Designing a minibinder against a nitrate reductase molybdenum cofactor assembly chaperone

Let us begin with a tyrosine, a residue that offers a partner both an aromatic face and a hydroxyl for hydrogen bonding. This one sits on a helix of our target, the nitrate reductase molybdenum cofactor assembly chaperone from an Acidobacteriota bacterium.

Target sequence: MQTAELYDLLAAVVNYPGEDYARRVARCVEALAGLHPQSAVALGRFRDHIAPLSVEELQERYTRTFDMDPNCALDIGWHLFGENYDRGTFLVRMRQELRRHALAETQELPDHLTHVLAVLGRMAPDKADEFAAACVLPALEKIRAGLAGKDNPYKDVLDALAGLLGSRHNCLPEETLAATGVLPVLNGRELL

Starting binder, 63 residues: MLTKLEIFRILRKFFKEELFLLSVFINKAKKEGDEESKKLLKKLKEEKEIVKEIRDEVMELFK

Every structure and binding effect here is a computed prediction, and none is measured.

Our tyrosine is the target's Tyr85, met by the binder's first helix. That helix also runs past the target's hydrophobic Leu91 and Leu109, acidic Asp67, Asp75 and Glu108, and Met68. The binder's second helix reaches target Glu83. Each round makes substitutions in the running best and is compared with it.

Round 1. We try E17R and F62L. Glu17, on the binder's first helix, grazes target Leu109, and Phe62, on the second, grazes target Met68. The modelled interface deteriorates, and we keep the starting design. The variant has no reliable placement on the target, so the contacts cannot tell us why.

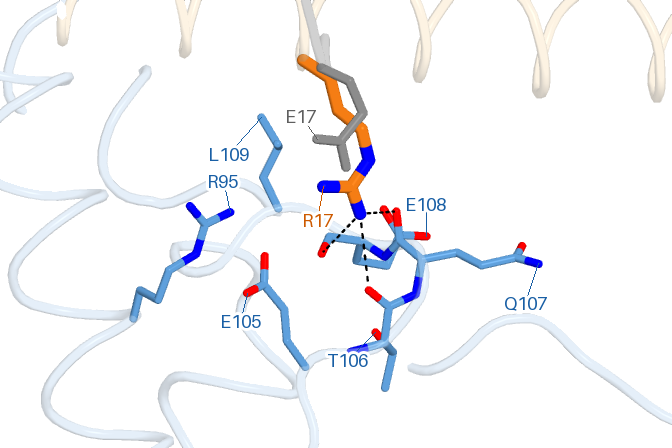
E17R near target Gln107, Glu108 and Leu109, with the old side chain gray, the new one orange and target residues blue. The close-ups each come from a single predicted structure, whose polar contacts are dashed; the text follows the consensus of the predictions, so the two can differ.

Round 2. Next come F8M and I26R, both on the first helix. Phe8 rests against target Thr63, Asp67 and Met68, and Ile26 against target Tyr85. The predicted effect is negative, and the binder's position becomes uncertain. Trading a rigid ring for a flexible chain could cost packing, as could putting a charge in place of isoleucine.

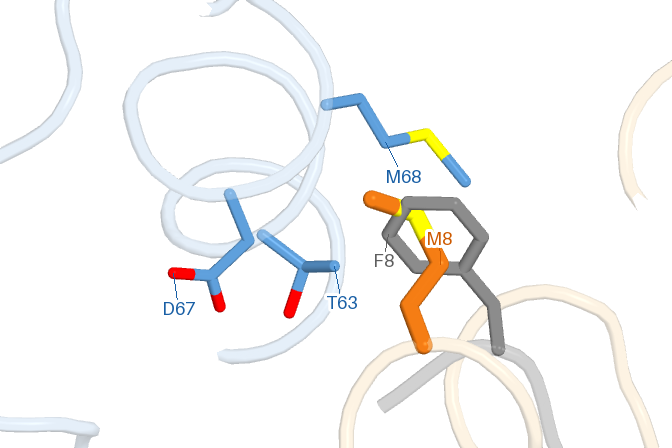
F8M, laid onto the earlier design's pose, with target Thr63, Asp67 and Met68.

Round 3. F8M now comes with V24I, where the valine just brushes target Val92. This pair underperforms in silico, again without a dependable pose. The shared loss of Phe8 suggests its ring matters, though neither round tests it alone.

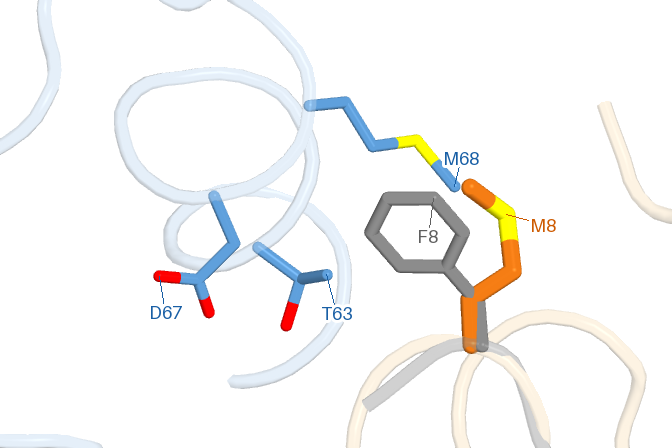
F8M, overlaid on the earlier design's pose, beside target Thr63, Asp67 and Met68.

Round 4. We test L5K and F20L on the first helix. Leu5 lies against target Glu60, Thr63 and Met68, while Phe20 meets target Leu91, Arg95 and Leu109. Computed binding goes down, and no clear arrangement emerges. Plausibly lysine is too polar beside Met68, or leucine is too small to replace the ring.

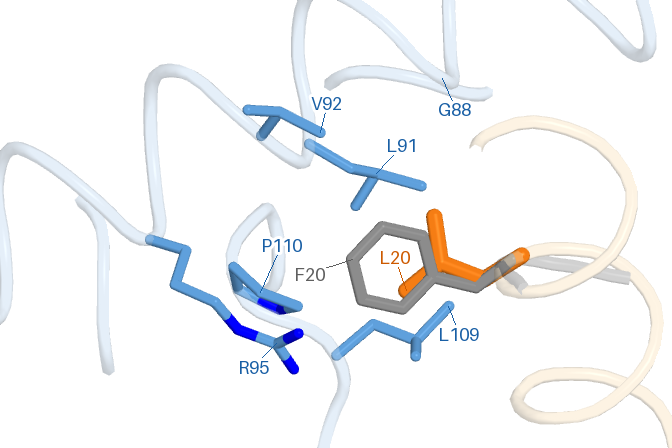
F20L, laid onto the earlier design's pose, among target Leu91, Val92, Arg95 and Leu109.

Round 5. The substitutions are K30Y and K48N. Lys30, on the first helix, touches and hydrogen-bonds to target Tyr85. Lys48, on the second, hydrogen-bonds to the backbone of target Glu83. The pair is computed to be unfavorable, so the starting design stays. With the docking uncertain, we can only guess that asparagine is too short or tyrosine fits poorly.

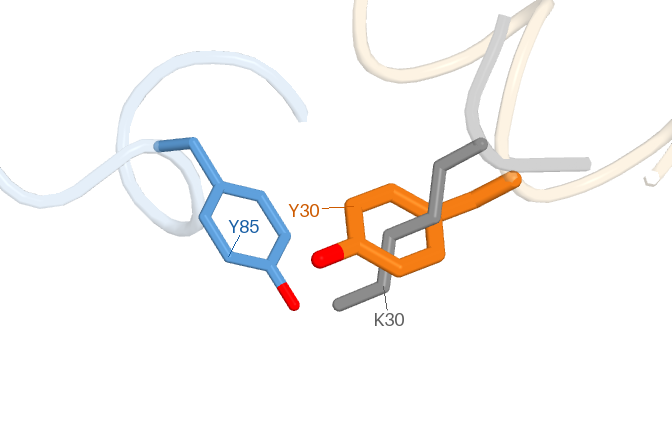
K30Y, laid onto the earlier design's pose, next to target Tyr85.

Round 6. Now we take E17F and K48F, replacing the glutamate that grazes target Leu109 and the lysine bonded to target Glu83. The modelled interface improves greatly, and this becomes the running best. Phe17 lies along the target's loop at Gln107, Glu108 and Leu109, and Phe48 meets target Glu83 and Tyr85. Binder Lys45 gains contact with Tyr85 and binder Lys63 with target Met68. Meanwhile, binder Lys30 leaves Tyr85, and binder Lys16 loses its salt bridge to Glu108. The surface buried by the rings probably outweighs the lost polar bonds, though we cannot divide the credit.

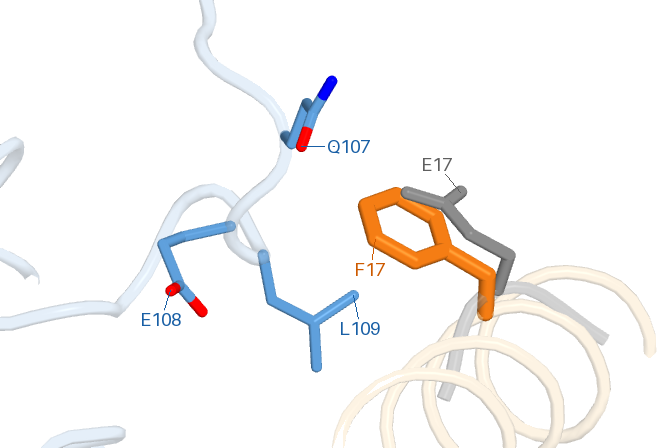
E17F beside target Gln107, Glu108 and Leu109.

Round 7. Consider F20H and S23N. Phe20 sits among target Leu91, Arg95, Leu109 and Pro110, and Ser23, a turn along the helix, lightly touches target Tyr85 and Gly88. Computed binding goes down sharply, and the pose is no longer trustworthy. Histidine may be too polar for this largely hydrophobic patch, and asparagine may crowd the target's helix.

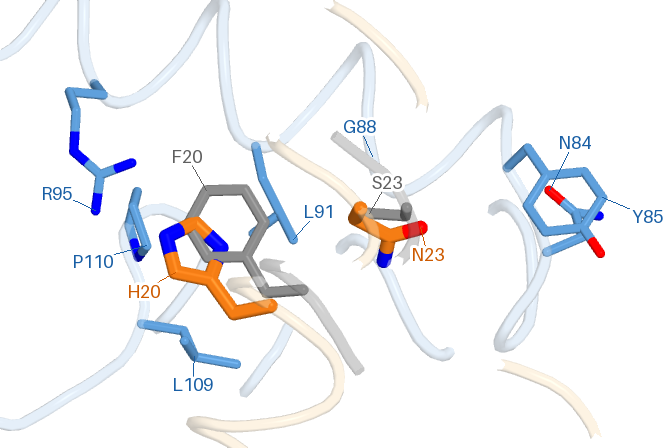
F20H and S23N with target Tyr85, Gly88, Leu91 and Leu109.

Round 8. We pair S23K with F48W. The serine skims target Tyr85 and Gly88, and the phenylalanine contacts target Glu83 and Tyr85. The predicted effect is strongly negative, with no settled binding position. Both replacements are larger, so crowding near Tyr85 is a possible cause.

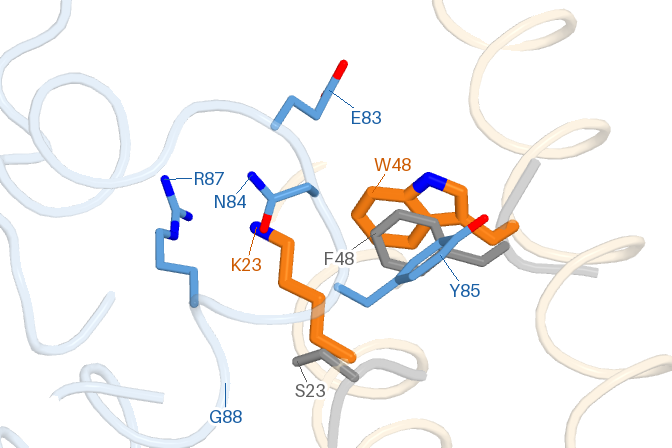
S23K and F48W around target Glu83, Tyr85 and Gly88.

Round 9. We turn to E6Q and R12H on the first helix. Glu6 has no lasting target contact, and Arg12 now only brushes target Asp67 and Pro70. The variant outperforms the running best in silico and replaces it. His12 hydrogen-bonds to the backbone of Asp67, and Gln6 lightly touches target Gln59. A shorter residue may fit position 12 better, and removing a negative charge may help near this acidic target helix.

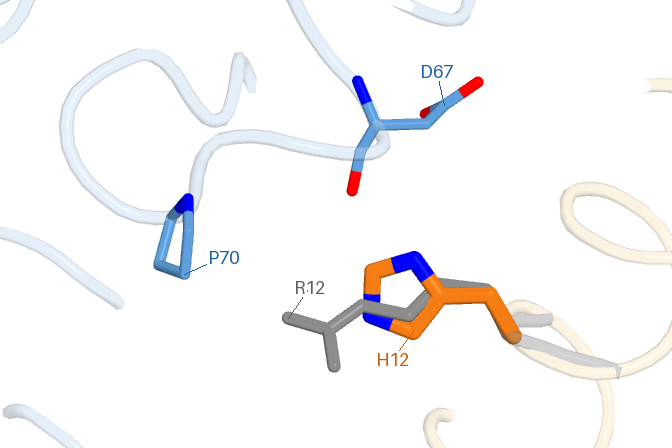
R12H with target Asp67 and Pro70.

Round 10. Here are K13P and S23G. Lys13 makes glancing contact with target Gln107 and Glu108, as Ser23 does with target Tyr85 and Gly88. The modelled interface deteriorates. Pro13 only grazes Gln107 and Gly23 only Tyr85, while binder His12 loses its backbone hydrogen bond and binder Lys63 leaves target Met68. Proline and glycine both tend to destabilize helices, which may explain the decline.

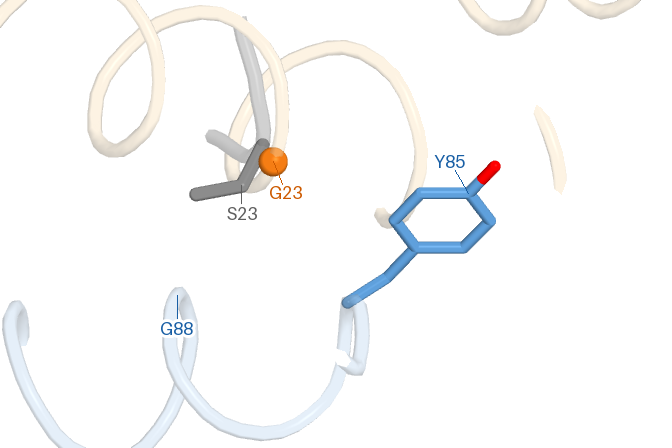
S23G beside target Tyr85 and Gly88.

Round 11. We make K16R and F20M. Lys16 forms a salt bridge with target Asp75 and leans on target Leu109. Phe20 contacts target Leu91, Val92, Arg95, Leu109 and Pro110. The pair is computed to be highly unfavorable. Arg16 keeps the lysine's contacts, but Met20 loses Val92 and Arg95, and binder His12 loses its hydrogen bond. New contacts from binder Lys13 and Val24 evidently do not compensate. The missing ring is the likelier cause, consistent with the leucine and histidine variants.

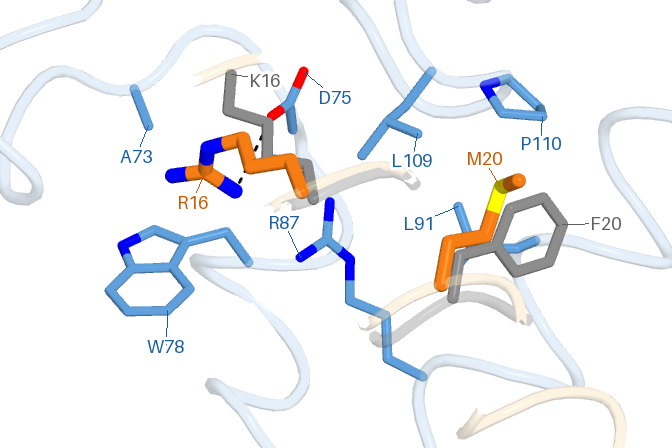
F20M and K16R with target Asp75, Leu91, Leu109 and Pro110.

Round 12. Next are R9N and K13M. Arg9, on the first helix, rests on target Tyr16 and forms salt bridges with target Asp67 and Glu108, while Lys13 skims target Gln107 and Glu108. Computed binding goes down steeply. Met13 makes the same faint contacts, but Asn9 merely grazes Tyr16, Thr63 and Asp67. Binder Leu5 also loses target Arg64 and Met68. Although binder Lys16 picks up Glu108, losing the arginine's bridges probably dominates.

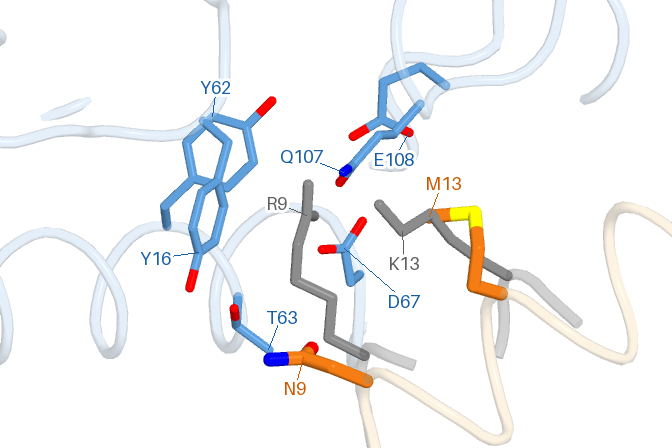
R9N and K13M with target Tyr16, Asp67, Gln107 and Glu108.

Round 13. R9L replaces that same bridging arginine, and L19Y replaces a first-helix leucine that brushes target Glu83. The variant underperforms in silico by a wide margin. Leu9 keeps target Tyr16 but cannot form salt bridges. Tyr19 reaches target Arg87 and Leu91, while binder Phe20 loses target Val92. Hydrophobic contact at position 9 seems a poor substitute for charge, though the tyrosine may contribute.

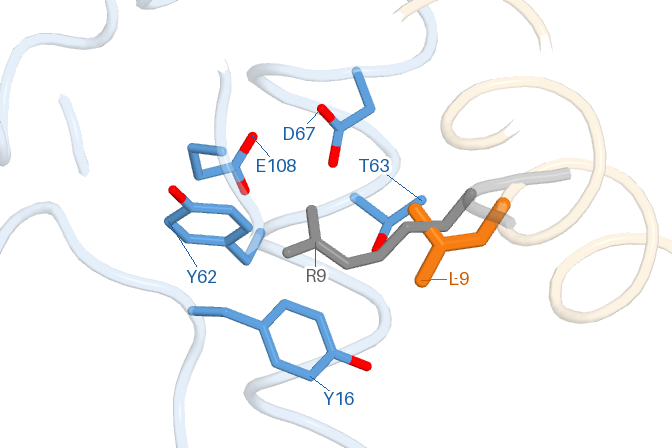
R9L among target Tyr16, Asp67 and Glu108.

Round 14. We try I26L and N27F. Ile26 lies against target Tyr85, and Asn27 hydrogen-bonds to that tyrosine's backbone and to target Thr89. The predicted effect is negative. Leu26 keeps the tyrosine contact, while Phe27 gives up the hydrogen bonds and touches target Val92. Binder Phe20 loses Val92, and binder Phe48 shifts from Tyr85 to Glu83. The asparagine's bonds likely help position this end of the helix.

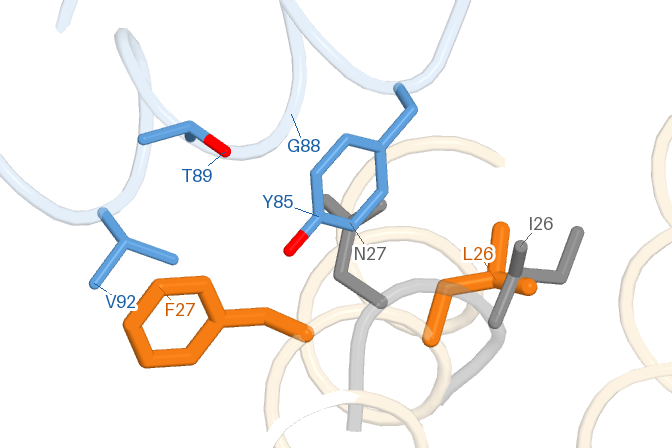
N27F and I26L with target Tyr85, Thr89 and Val92.

Round 15. Now come F8A and R9M. Phe8 covers target Asp67 and Met68, and Arg9 links target Tyr16, Asp67 and Glu108. The modelled interface deteriorates markedly. Ala8 retains only Met68, Met9 meets target Thr63 without any salt bridge, and binder Leu5 loses Met68. Either substitution could be responsible, since earlier variants lacking the ring or the arginine also declined.

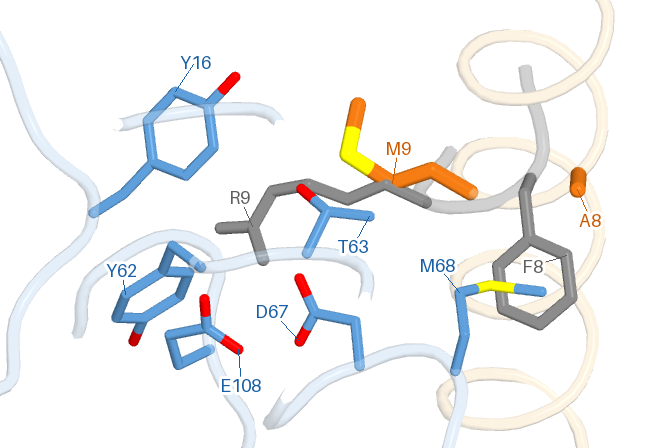
R9M and F8A with target Thr63, Asp67, Met68 and Glu108.

Round 16. We test H12L and K13L. His12 hydrogen-bonds to the backbone of target Asp67, and Lys13 lightly touches target Gln107 and Glu108. Computed binding goes up, giving a new running best. Leu12 nestles against Asp67, and Leu13 against Gln107 and Glu108. Binder Gln6 now hydrogen-bonds to target Gln59, Phe8 regains target Thr63, and binder Met59 meets target Met68 as Lys63 leaves it. Leucine favors helices and can cover the carbon portions of polar residues, which together may outweigh the lost histidine bond.

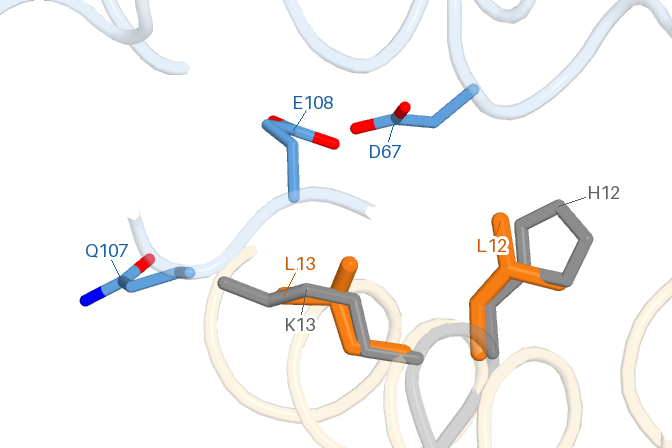
K13L and H12L with target Asp67, Gln107 and Glu108.

Round 17. We combine S23A and F48W. Ser23 brushes target Tyr85 and Gly88, and Phe48 rests on Tyr85. Computed binding is essentially unchanged, so the running best stays. Ala23 contacts Tyr85, and Trp48 spreads across target Glu83, Asn84 and Tyr85, but binder Lys52 loses its salt bridge to Glu83. These effects may cancel. Tryptophan seems tolerated here, which points to Lys23 as the likelier problem in round 8.

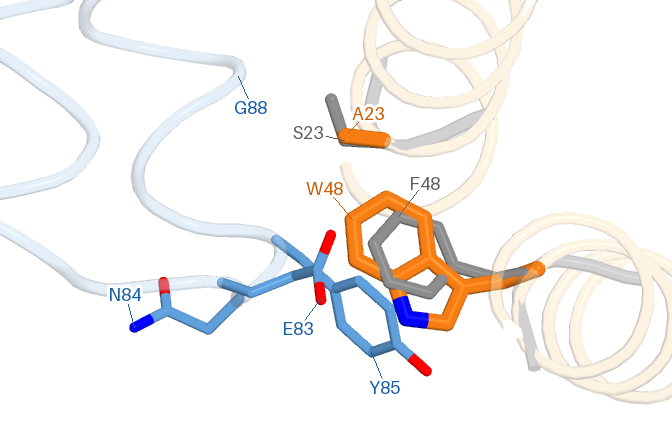
F48W and S23A with target Glu83, Asn84, Tyr85 and Gly88.

The best design overall comes from round 16. Relative to the start it carries E6Q, R12L, K13L, E17F and K48F, and its modelled interface is greatly improved and confidently placed.

Final sequence: MLTKLQIFRILLLFFKFELFLLSVFINKAKKEGDEESKKLLKKLKEEFEIVKEIRDEVMELFK

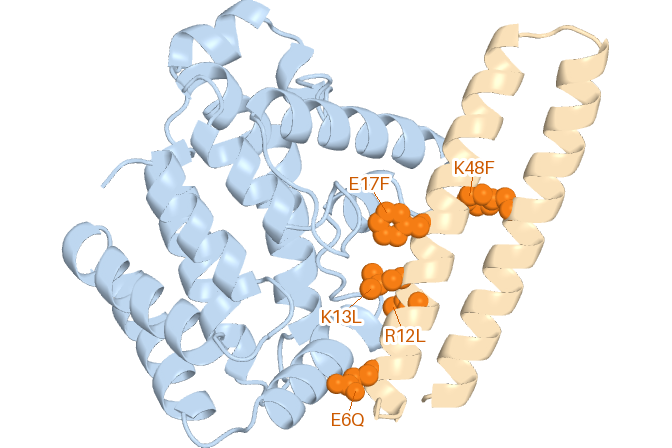
The final complex, with the target pale blue, the binder pale orange and side chains that differ from the start as orange spheres.

So what does this target want? Because substitutions came in pairs, the preferences are inferences. The predictions favor a binder with arginine at position 9, bridging target Asp67 and Glu108, and phenylalanine at 20, filling the patch around target Leu91 and Leu109. They also favor Leu5 and Phe8 near target Met68, leucines at 12 and 13, and Phe17 along the target's Gln107 to Leu109 loop, with neutral Gln6 facing target Gln59.

Around target Tyr85, they favor a small residue at binder position 23, hydrophobic Ile26, hydrogen-bonding Asn27 and an aromatic ring at 48. The binder also retains positive charges facing target acids: Lys16 at Asp75, and Lys52 and Arg55 at Glu83. The predictions argue against neutralizing position 9, replacing the phenylalanines at 8 and 20, enlarging 23, removing the hydrogen bonds at 27, or putting proline and glycine into the first helix.